Q: What is the target, and where does the binder sit?

A: It is a VCBS repeat-containing protein from Bacteroidota, or possibly one domain of it. A helical minibinder of 64 residues is modelled against its strands and neighbouring loops. All structures and binding changes here are computed, not measured.

Q: The target sequence is: MTKLTTNIFICLLLTILSCNQSPRQEKITDITADTLTSTDNSLEKESFKQVVDSSPNELLEFLPTNYSILNATSGDLNLDGINDYILVLKKNDEDSLFFVSDGPEKRPLLILIRDKNNKLKLVRRNDNTVYCFGCGGIMGDPFMGITIKNGYFSVEHYGGSAWRWTRIITYKYSKKDNEWFLHKDGSESFYVFEPENVESKIKTTKDFGKVKFEEFDIYKEDE

The starting binder, our first parent sequence, is: MSARREEIFRRLEELERSGGDPALRRSLIRYAFRVAFEDEDFGDDPETGAEARRVARRLIAEAP

Structure prediction before any mutation:
């Protein structure tokens, strides 16, 4: 209860959090709704209807038999000003199959690009960029989500037991090639009682060269 | 201080008042990852991104 708690309170002390969080105006917050809900921020009111209304039905055509949606994230993936989708799928019984399968139950990630007719098209797929349900140790499912910004997207994980880890894979869109390339493979690990003592491994194109999104395998050891 | 950094602190306080509610912890970790991604390498405020990453590590370490 001592040092870990102190460090959290150091962040509070640093600013004295004179946020003085007056209880007023807590309505403006994407923070209380950090899931995929459209309540991330109150300023989305202008566009909230279009995003919400078009999501579920148009995504269903991309579901293989016996799969369901684990995560669906909207954003401009190819920098054409039109919002697209990343769709992460899971097999319906992946948690029970964990005990009988020869390896991890794969979780396909689909890149869906919206054309000028407002129709989504599947353009890329990788079955090996999202960790499996049982791949996170005692902390459970390691998959945390997808973030899309400025032609980049990240696949985000954390997990572990006594040694805990994070791993964030970032891909970057190339307009010239009309491809997403592996941009960054960053991981951190630390002992639960010493989170300030971090082992970091950051790999970039200088380490792995030019790797297409479809070619990356999060399960493959590089060394 | 950025608005996103202030929000992390507000949510840290909420988590503490809840007694460490696991859903709030996981939610705040996800938010902190998003801040780190958006600010650290692509955004205007790399210090906020680095701080968000430190907060996420601590929240992960403290999870039961």
């Amino acid at each position: 209860m001592t040092k870990l708690t102190t460090n959290i309170f150091i962040c509070l002390l640093l600013t004295i959090l004179s946020c003085n969080q007056s209880p007023r105006q807590e309505k403006i917050t994407d923070i209380t709704a950090d899931t995929l809900t459209s309540t991330d921020n109150s300023l989305e009111k202008e566009s909230f209807k279009q995003v919400v209304d078009s999501s579920p039905n148009e995504l269903l055509e991309f579901l293989p038999t016996n799969y369901s949606i684990l995560n669906a994230t909207s954003g401009d993936l190819n920098l054409d000003g039109i919002n697209d989708y990343i769709l992460v799928l899971k097999k319906n019984d992946e948690d029970s199959l964990f005990f009988v399968s020869d390896g991890p139950e794969k979780r396909p990630l689909l890149i869906l690009i919206r054309d000028k007719n407002n129709k989504l098209k599947l353009v890329r797929r990788n079955d090996n960029t999202v960790y499996c349900f049982g791949c996170g140790g005692i902390m459970g499912d390691p998959f945390m989500g997808i973030t899309i910004k400025n032609g980049y997207f990240s696949v985000e994980h954390y997990g572990g037991s006594a040694w805990r880890w994070t791993r964030i894979i970032t891909y970057k869109y190339s307009k010239k090639d009309n491809e997403w390339f592996l941009h960054k493979d960053g991981s951190e690990s630390f002992y639960v009682f010493e989170p300030e003592n971090v082992e970091s491994k950051i790999k970039t194109t200088k380490d792995f060269g030019k790797v297409k999104f479809e070619e990356f395998d999060i399960y493959k050891e590089d060394e | 201080m950025s608005a996103r950094r202030e929000e992390i602190f507000r949510r840290l306080e909420e988590l503490e008042r809840s007694g460490g509610d696991p859903a709030l912890r996981r939610s705040l970790i996800r938010y902190a990852f998003r801040v780190a991604f958006e600010d650290e390498d692509f955004g205007d405020d790399p210090e906020t991104g680095a701080e968000a990453r430190r907060v996420a590590r601590r929240l992960i370490a403290e999870a039961p």

My colleague thinks the binder does worse with proline in place of Arg30 and arginine in place of Val55. Is that true?

A: Arg30 touches target Met144 and Gly145, hydrogen-bonds to Thr147 and the Ile146 backbone, and pairs with Glu156; Val55 has no steady contact. Yes, predicted binding is far poorer, and no reliable pose emerges. Proline may disrupt the second helix, though either substitution could be responsible.

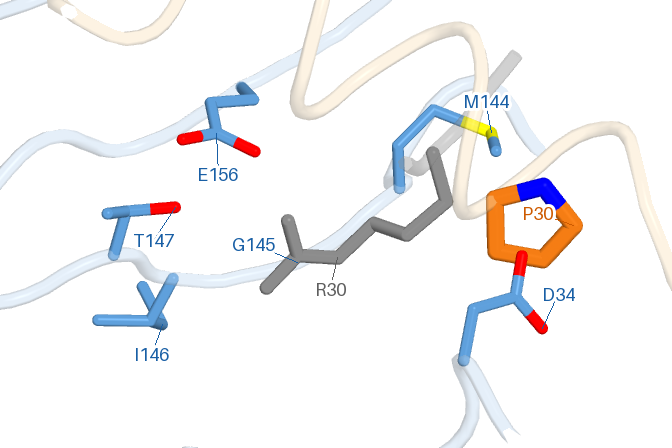
Proline in place of Arg30, overlaid on the parent pose near target Ile146 and Glu156, with the old side chain gray, the new orange and target residues blue. Only one of the repeated predictions is pictured each time, with dashes for its possible hydrogen bonds; the description keeps to bonds found in a majority of the models.

Q: Do asparagine in place of Glu13 and tyrosine in place of Ser27 weaken binding?

A: Neither original residue contacts the target consistently. Predicted binding is not weaker, just equivalent, so the parent sequence stays. Tyr27 grazes target Phe48, the pose shifts, and Arg30 loses its salt bridge to target Glu156.

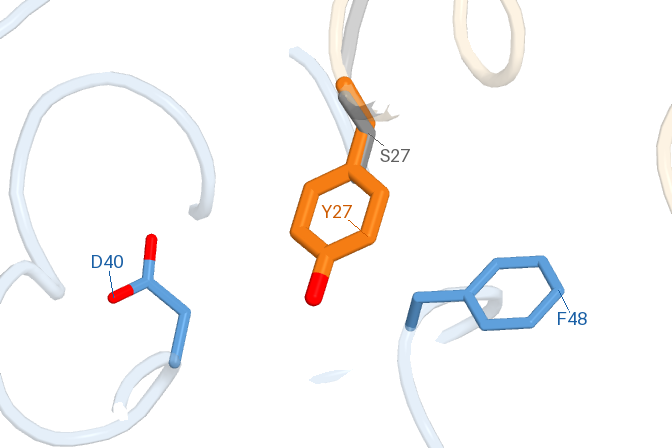
Tyrosine in place of Ser27 near target Asp40 and Phe48, with the parent overlaid on the new pose.

Q: Is alanine in place of Arg10, with glutamine in place of Arg34, an upgrade?

A: Arg10 has no steady contact, while Arg34 rests on target Thr147. Yes, it is a predicted upgrade, and both substitutions carry forward. The pose shifts and Gln34 only brushes Thr147, so the contacts don't explain the gain.

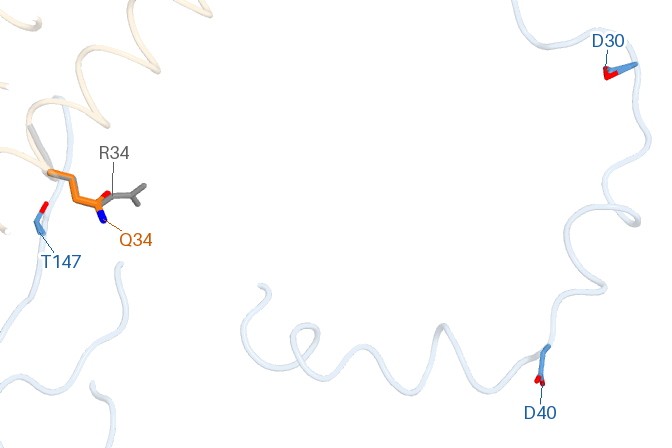
Glutamine in place of Arg34, with target Asp30, Asp40 and Thr147.

Q: Is binding poorer, as my colleague suspects, with alanine in place of Glu38 and glycine in place of Ala61?

A: Glu38 lies against target Lys149. Ala61 touches target Phe190, Val192 and Pro195, and its backbone hydrogen-bonds to Arg164. No, predicted binding is comparable, and neither is kept. Ala38 still meets Lys149, while Gly61 makes little contact. Binder Phe37 and Asp44 now reach Lys149, perhaps compensating.

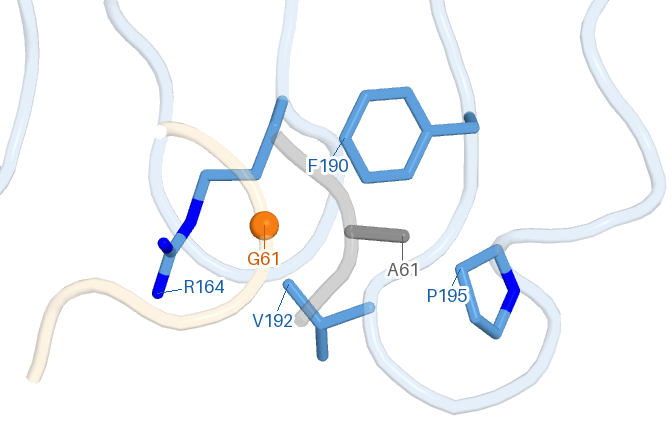
Glycine in place of Ala61, with target Arg164, Phe190, Val192 and Pro195.

Q: Would aspartate in place of Ala61 and glutamine in place of Ala63 make a weaker binder?

A: Both alanines hydrogen-bond to target Arg164 through their backbones. Yes, a far weaker one is predicted, with no dependable pose. A charge at 61 probably suits the nonpolar patch around target Phe190 poorly, but its effect isn't isolated.

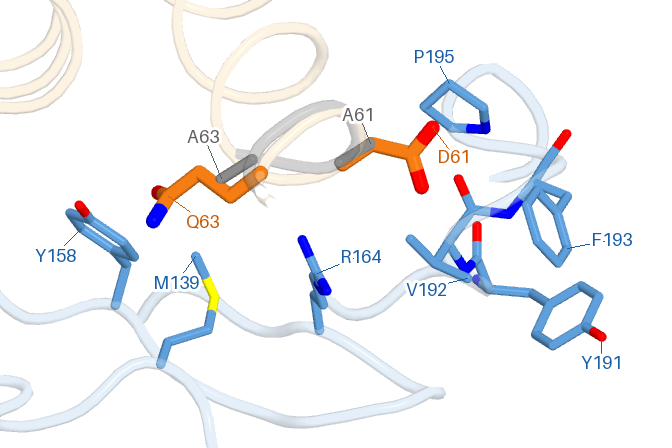
Aspartate in place of Ala61 and glutamine in place of Ala63, overlaid on the parent pose near target Arg164 and Val192.

Q: Does methionine in place of both Ile29 and Ala63 improve on the parent sequence?

A: Ile29 sits against target Met144 and Tyr158, and Ala63, in the binder's tail, bonds to Arg164. No, it is a large predicted downgrade. The binder docks differently, Met29 skimming target Met144 and Met63 skimming Met139. The longer side chains may not fit the original arrangement.

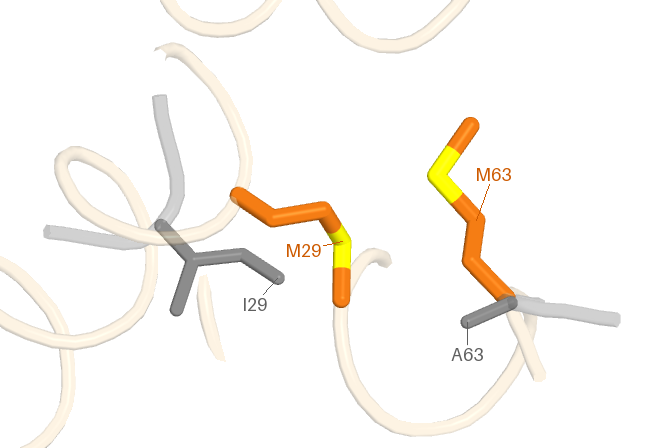
Methionine in place of Ile29 and Ala63, with the parent overlaid on the new pose.

Q: My colleague expects poorer binding from asparagine in place of Arg53 and valine in place of Ile60. Do the predictions agree?

A: Arg53 touches target Glu188; Ile60 nestles among target Met139, Tyr158, Arg164 and Phe190. Yes, predicted binding is much poorer. In a different pose, Asn53 hydrogen-bonds to Glu188 and Val60 loses Met139 and Tyr158. Valine may be too short, though both substitutions could contribute.

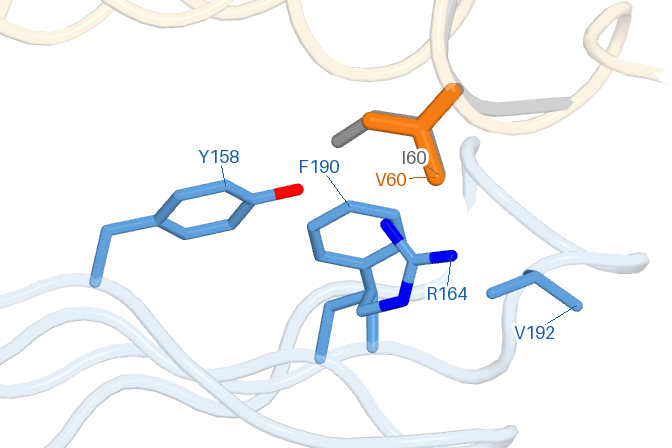
Valine in place of Ile60 near target Arg164 and Phe190, with the parent overlaid on the new pose.

Q: Does valine in place of Ile29 weaken the binder?

A: Ile29 contacts target Met144 and Tyr158. Yes, the variant is predicted to be weaker. Val29 keeps both partners but, being a carbon smaller, probably fills the space less snugly.

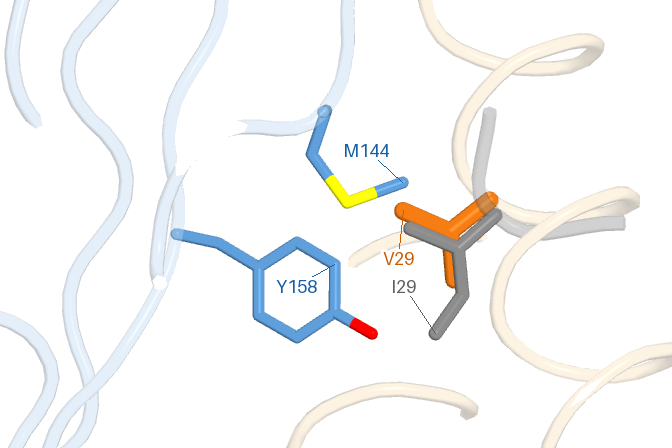
Valine in place of Ile29, with target Met144 and Tyr158.

Q: Is glutamine in place of Arg57, with valine in place of Ile60, an upgrade?

A: Arg57 forms a salt bridge with target Glu188 and lies along Phe190 and Val198; Ile60 also meets Phe190. No, it is a steep predicted downgrade, without a trustworthy pose. Losing charge and bulk together may loosen the third helix's hold.

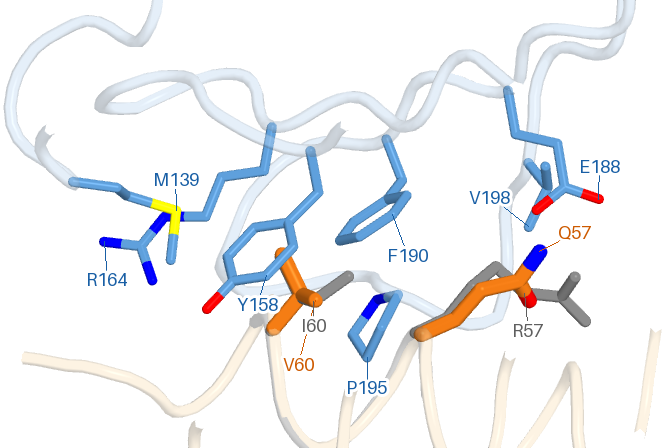
Glutamine in place of Arg57 and valine in place of Ile60, overlaid on the parent pose near target Glu188 and Phe190.

Q: Is my colleague right that tryptophan in place of Arg57 and arginine in place of Glu62 reduce binding?

A: Arg57 pairs with target Glu188, whereas Glu62 only grazes Arg164. Yes, predicted binding falls sharply. Trp57 touches target Thr166, Glu188, Ser189, Phe190 and Val198, Arg62 finds no steady partner, and binder Asp41 loses its salt bridge to target Lys184. Aromatic packing may not replace the charge pair.

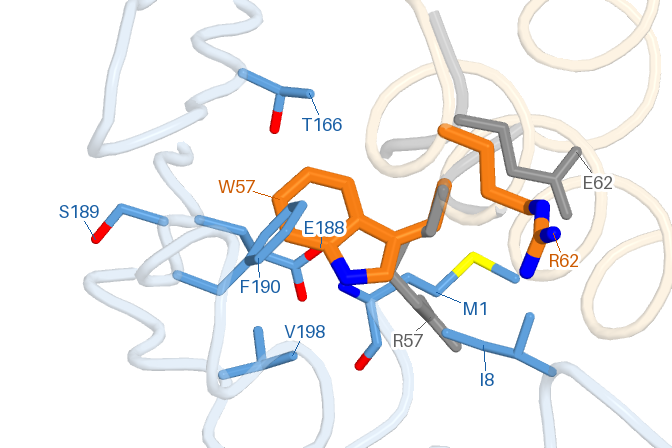
Tryptophan in place of Arg57 and arginine in place of Glu62, with target Glu188 and Phe190 and the parent overlaid on the new pose.

Q: Would tyrosine in place of Arg30 and tryptophan in place of Phe33 weaken binding?

A: Arg30 bonds to the target's Ile146 backbone, and Phe33 covers target Met144, Glu156, Tyr158, Thr166 and Ile168. Yes, modelled binding is far weaker, and the placement is uncertain. The bulky rings may crowd the site's centre.

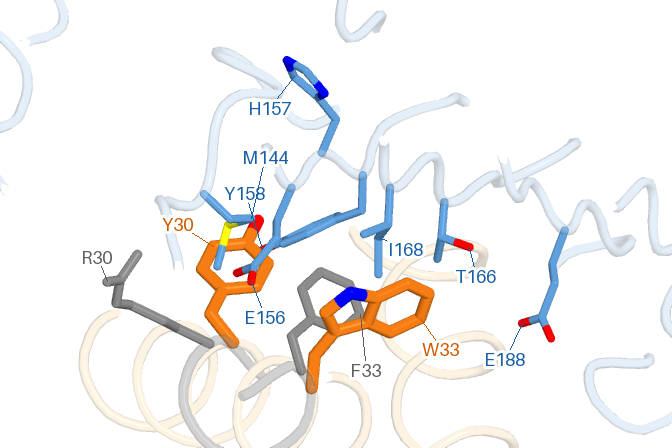
Tyrosine in place of Arg30 and tryptophan in place of Phe33, overlaid on the parent pose near target Met144 and Tyr158.

Q: Is asparagine in place of Glu38, with histidine in place of Arg58, a step up?

A: Glu38 touches target Lys149, and Arg58 pairs with target Glu196. No, it is a predicted sideways move, and the parent sequence stays. Both new residues hydrogen-bond to those same partners, and His58 touches target Pro195, plausibly an even trade.

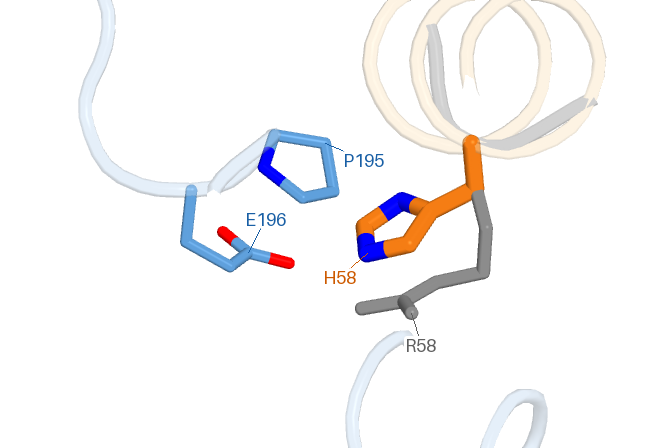
Histidine in place of Arg58 near target Pro195 and Glu196, with the parent overlaid on the new pose.

Q: Does glycine in place of Ala61 alone give poorer binding, as my colleague believes?

A: Ala61 meets target Arg164, Phe190, Val192 and Pro195. No, predicted binding is comparable, and alanine stays. Gly61 only brushes the first three, suggesting the methyl group contributes little.

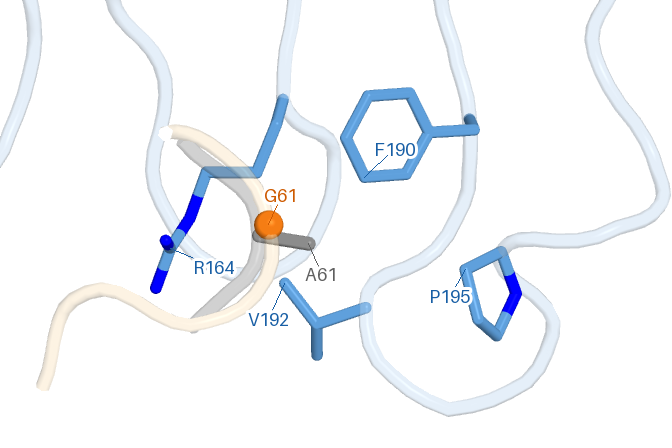
Glycine in place of Ala61, with target Arg164, Phe190 and Val192.

Q: Does lysine in place of Arg30 make a weaker binder?

A: In this parent sequence, Arg30 contacts target Met144, Gly145 and the Ile146 backbone. Predicted binding is stronger, in fact, and lysine is kept. It retains those contacts and adds the Thr147 hydrogen bond and Glu156 salt bridge that arginine made in the starting binder. Its compact charged tip probably fits better here.

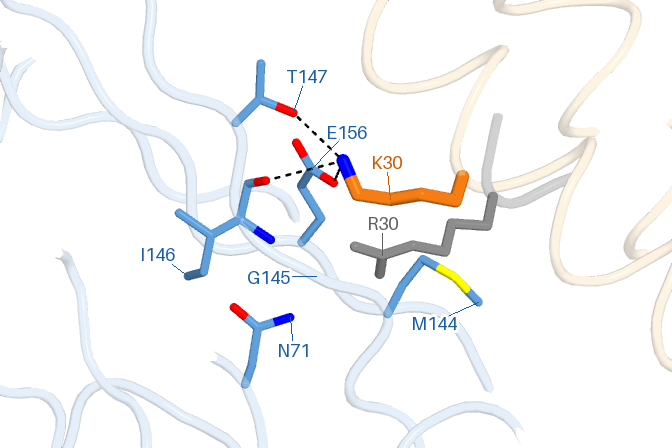
Lysine in place of Arg30, with target Ile146, Thr147 and Glu156.

Q: Is methionine in place of Gln34, with leucine in place of Phe42, an upgrade?

A: Gln34 now rests on target Thr147, and Phe42 on target Lys149, Asn150 and Tyr152. Yes, it is a predicted upgrade, and both carry forward. Met34 keeps Thr147, Leu42 keeps Lys149 and Tyr152, and in the shifted pose binder Arg26 bonds to the target's Asp141 backbone. The helix may seat better, but neither substitution can be credited alone.

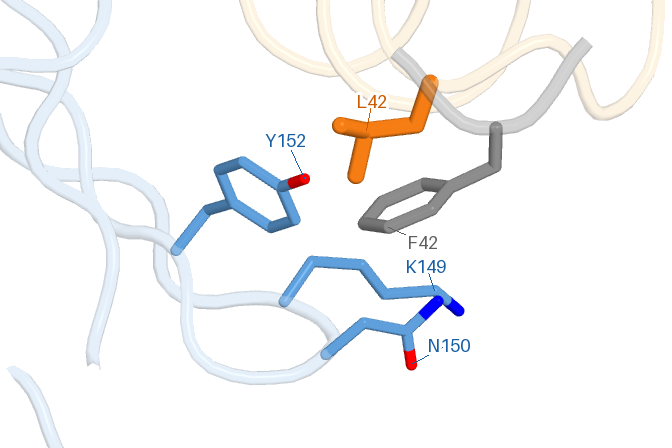
Leucine in place of Phe42, with target Lys149, Asn150 and Tyr152.

Q: My colleague thinks glycine in place of Leu42 and leucine in place of Ala61 reduce binding. Is that so?

A: Leu42 touches target Lys149 and Tyr152, while Ala61 faces the target's Phe190 patch. Yes, predicted binding is far poorer, with no convincing pose. Glycine may cost packing and helix stability, leucine may be too large, or both.

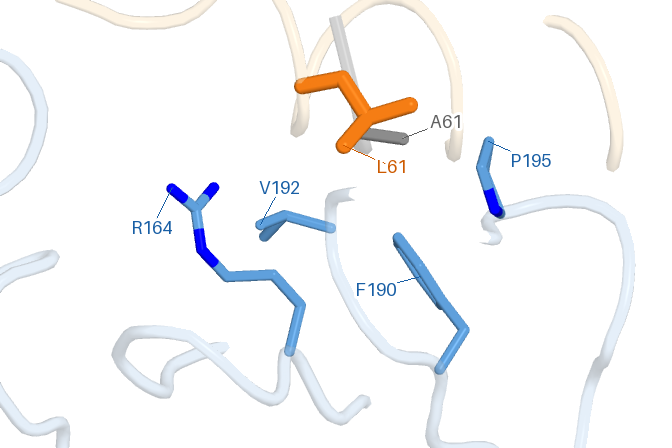
Leucine in place of Ala61, with target Phe190, Val192 and Pro195.

Q: Does alanine in place of Lys30 weaken binding?

A: Lys30 makes polar contacts with target Ile146, Thr147 and Glu156. Yes, predicted binding is much weaker. Ala30 scarcely reaches target Met144, and binder Arg26, Phe37 and Ile60 also lose contacts, suggesting that a long, positive side chain anchors the pose.

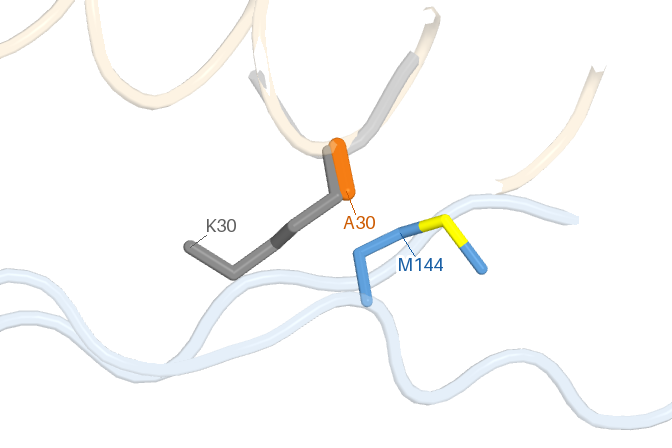
Alanine in place of Lys30 near target Met144, with the parent overlaid on the new pose.

Q: Which variant is best overall?

A: The one carrying Ala10, Lys30, Met34 and Leu42 is predicted to bind far better than the start, with a confidently modelled interface. Its sequence is: MSARREEIFARLEELERSGGDPALRRSLIKYAFMVAFEDEDLGDDPETGAEARRVARRLIAEAP

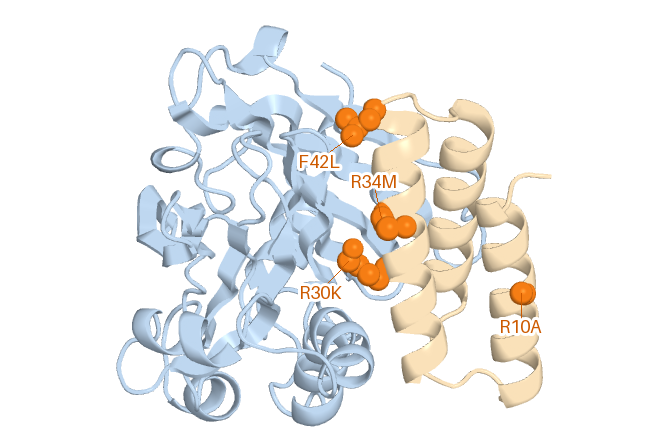
The final complex, with the target pale blue, the binder pale orange and side chains that differ from the start as orange spheres.

Q: What does this target want from a binder?

A: On the binder's second helix, the predictions favor lysine at 30, reaching target Glu156, and isoleucine over valine at 29, against target Met144 and Tyr158. Phe33 and Phe37 cover the strands, with nonpolar Met34 and Leu42 favored as a pair. Arg26 hydrogen-bonds to a target loop, and Asp41 pairs with target Lys184. On the third helix, they favor arginine at 57 for target Glu188, isoleucine at 60 and a small residue at 61.

Positions 13, 27, 38 and 58 appear more tolerant. The predictions argue against trimming 29 or 30. Less certainly, because these substitutions come in pairs, they disfavor proline or tyrosine at 30, tryptophan at 33, glycine at 42, an uncharged 57, a shorter 60, and charge or bulk at 61.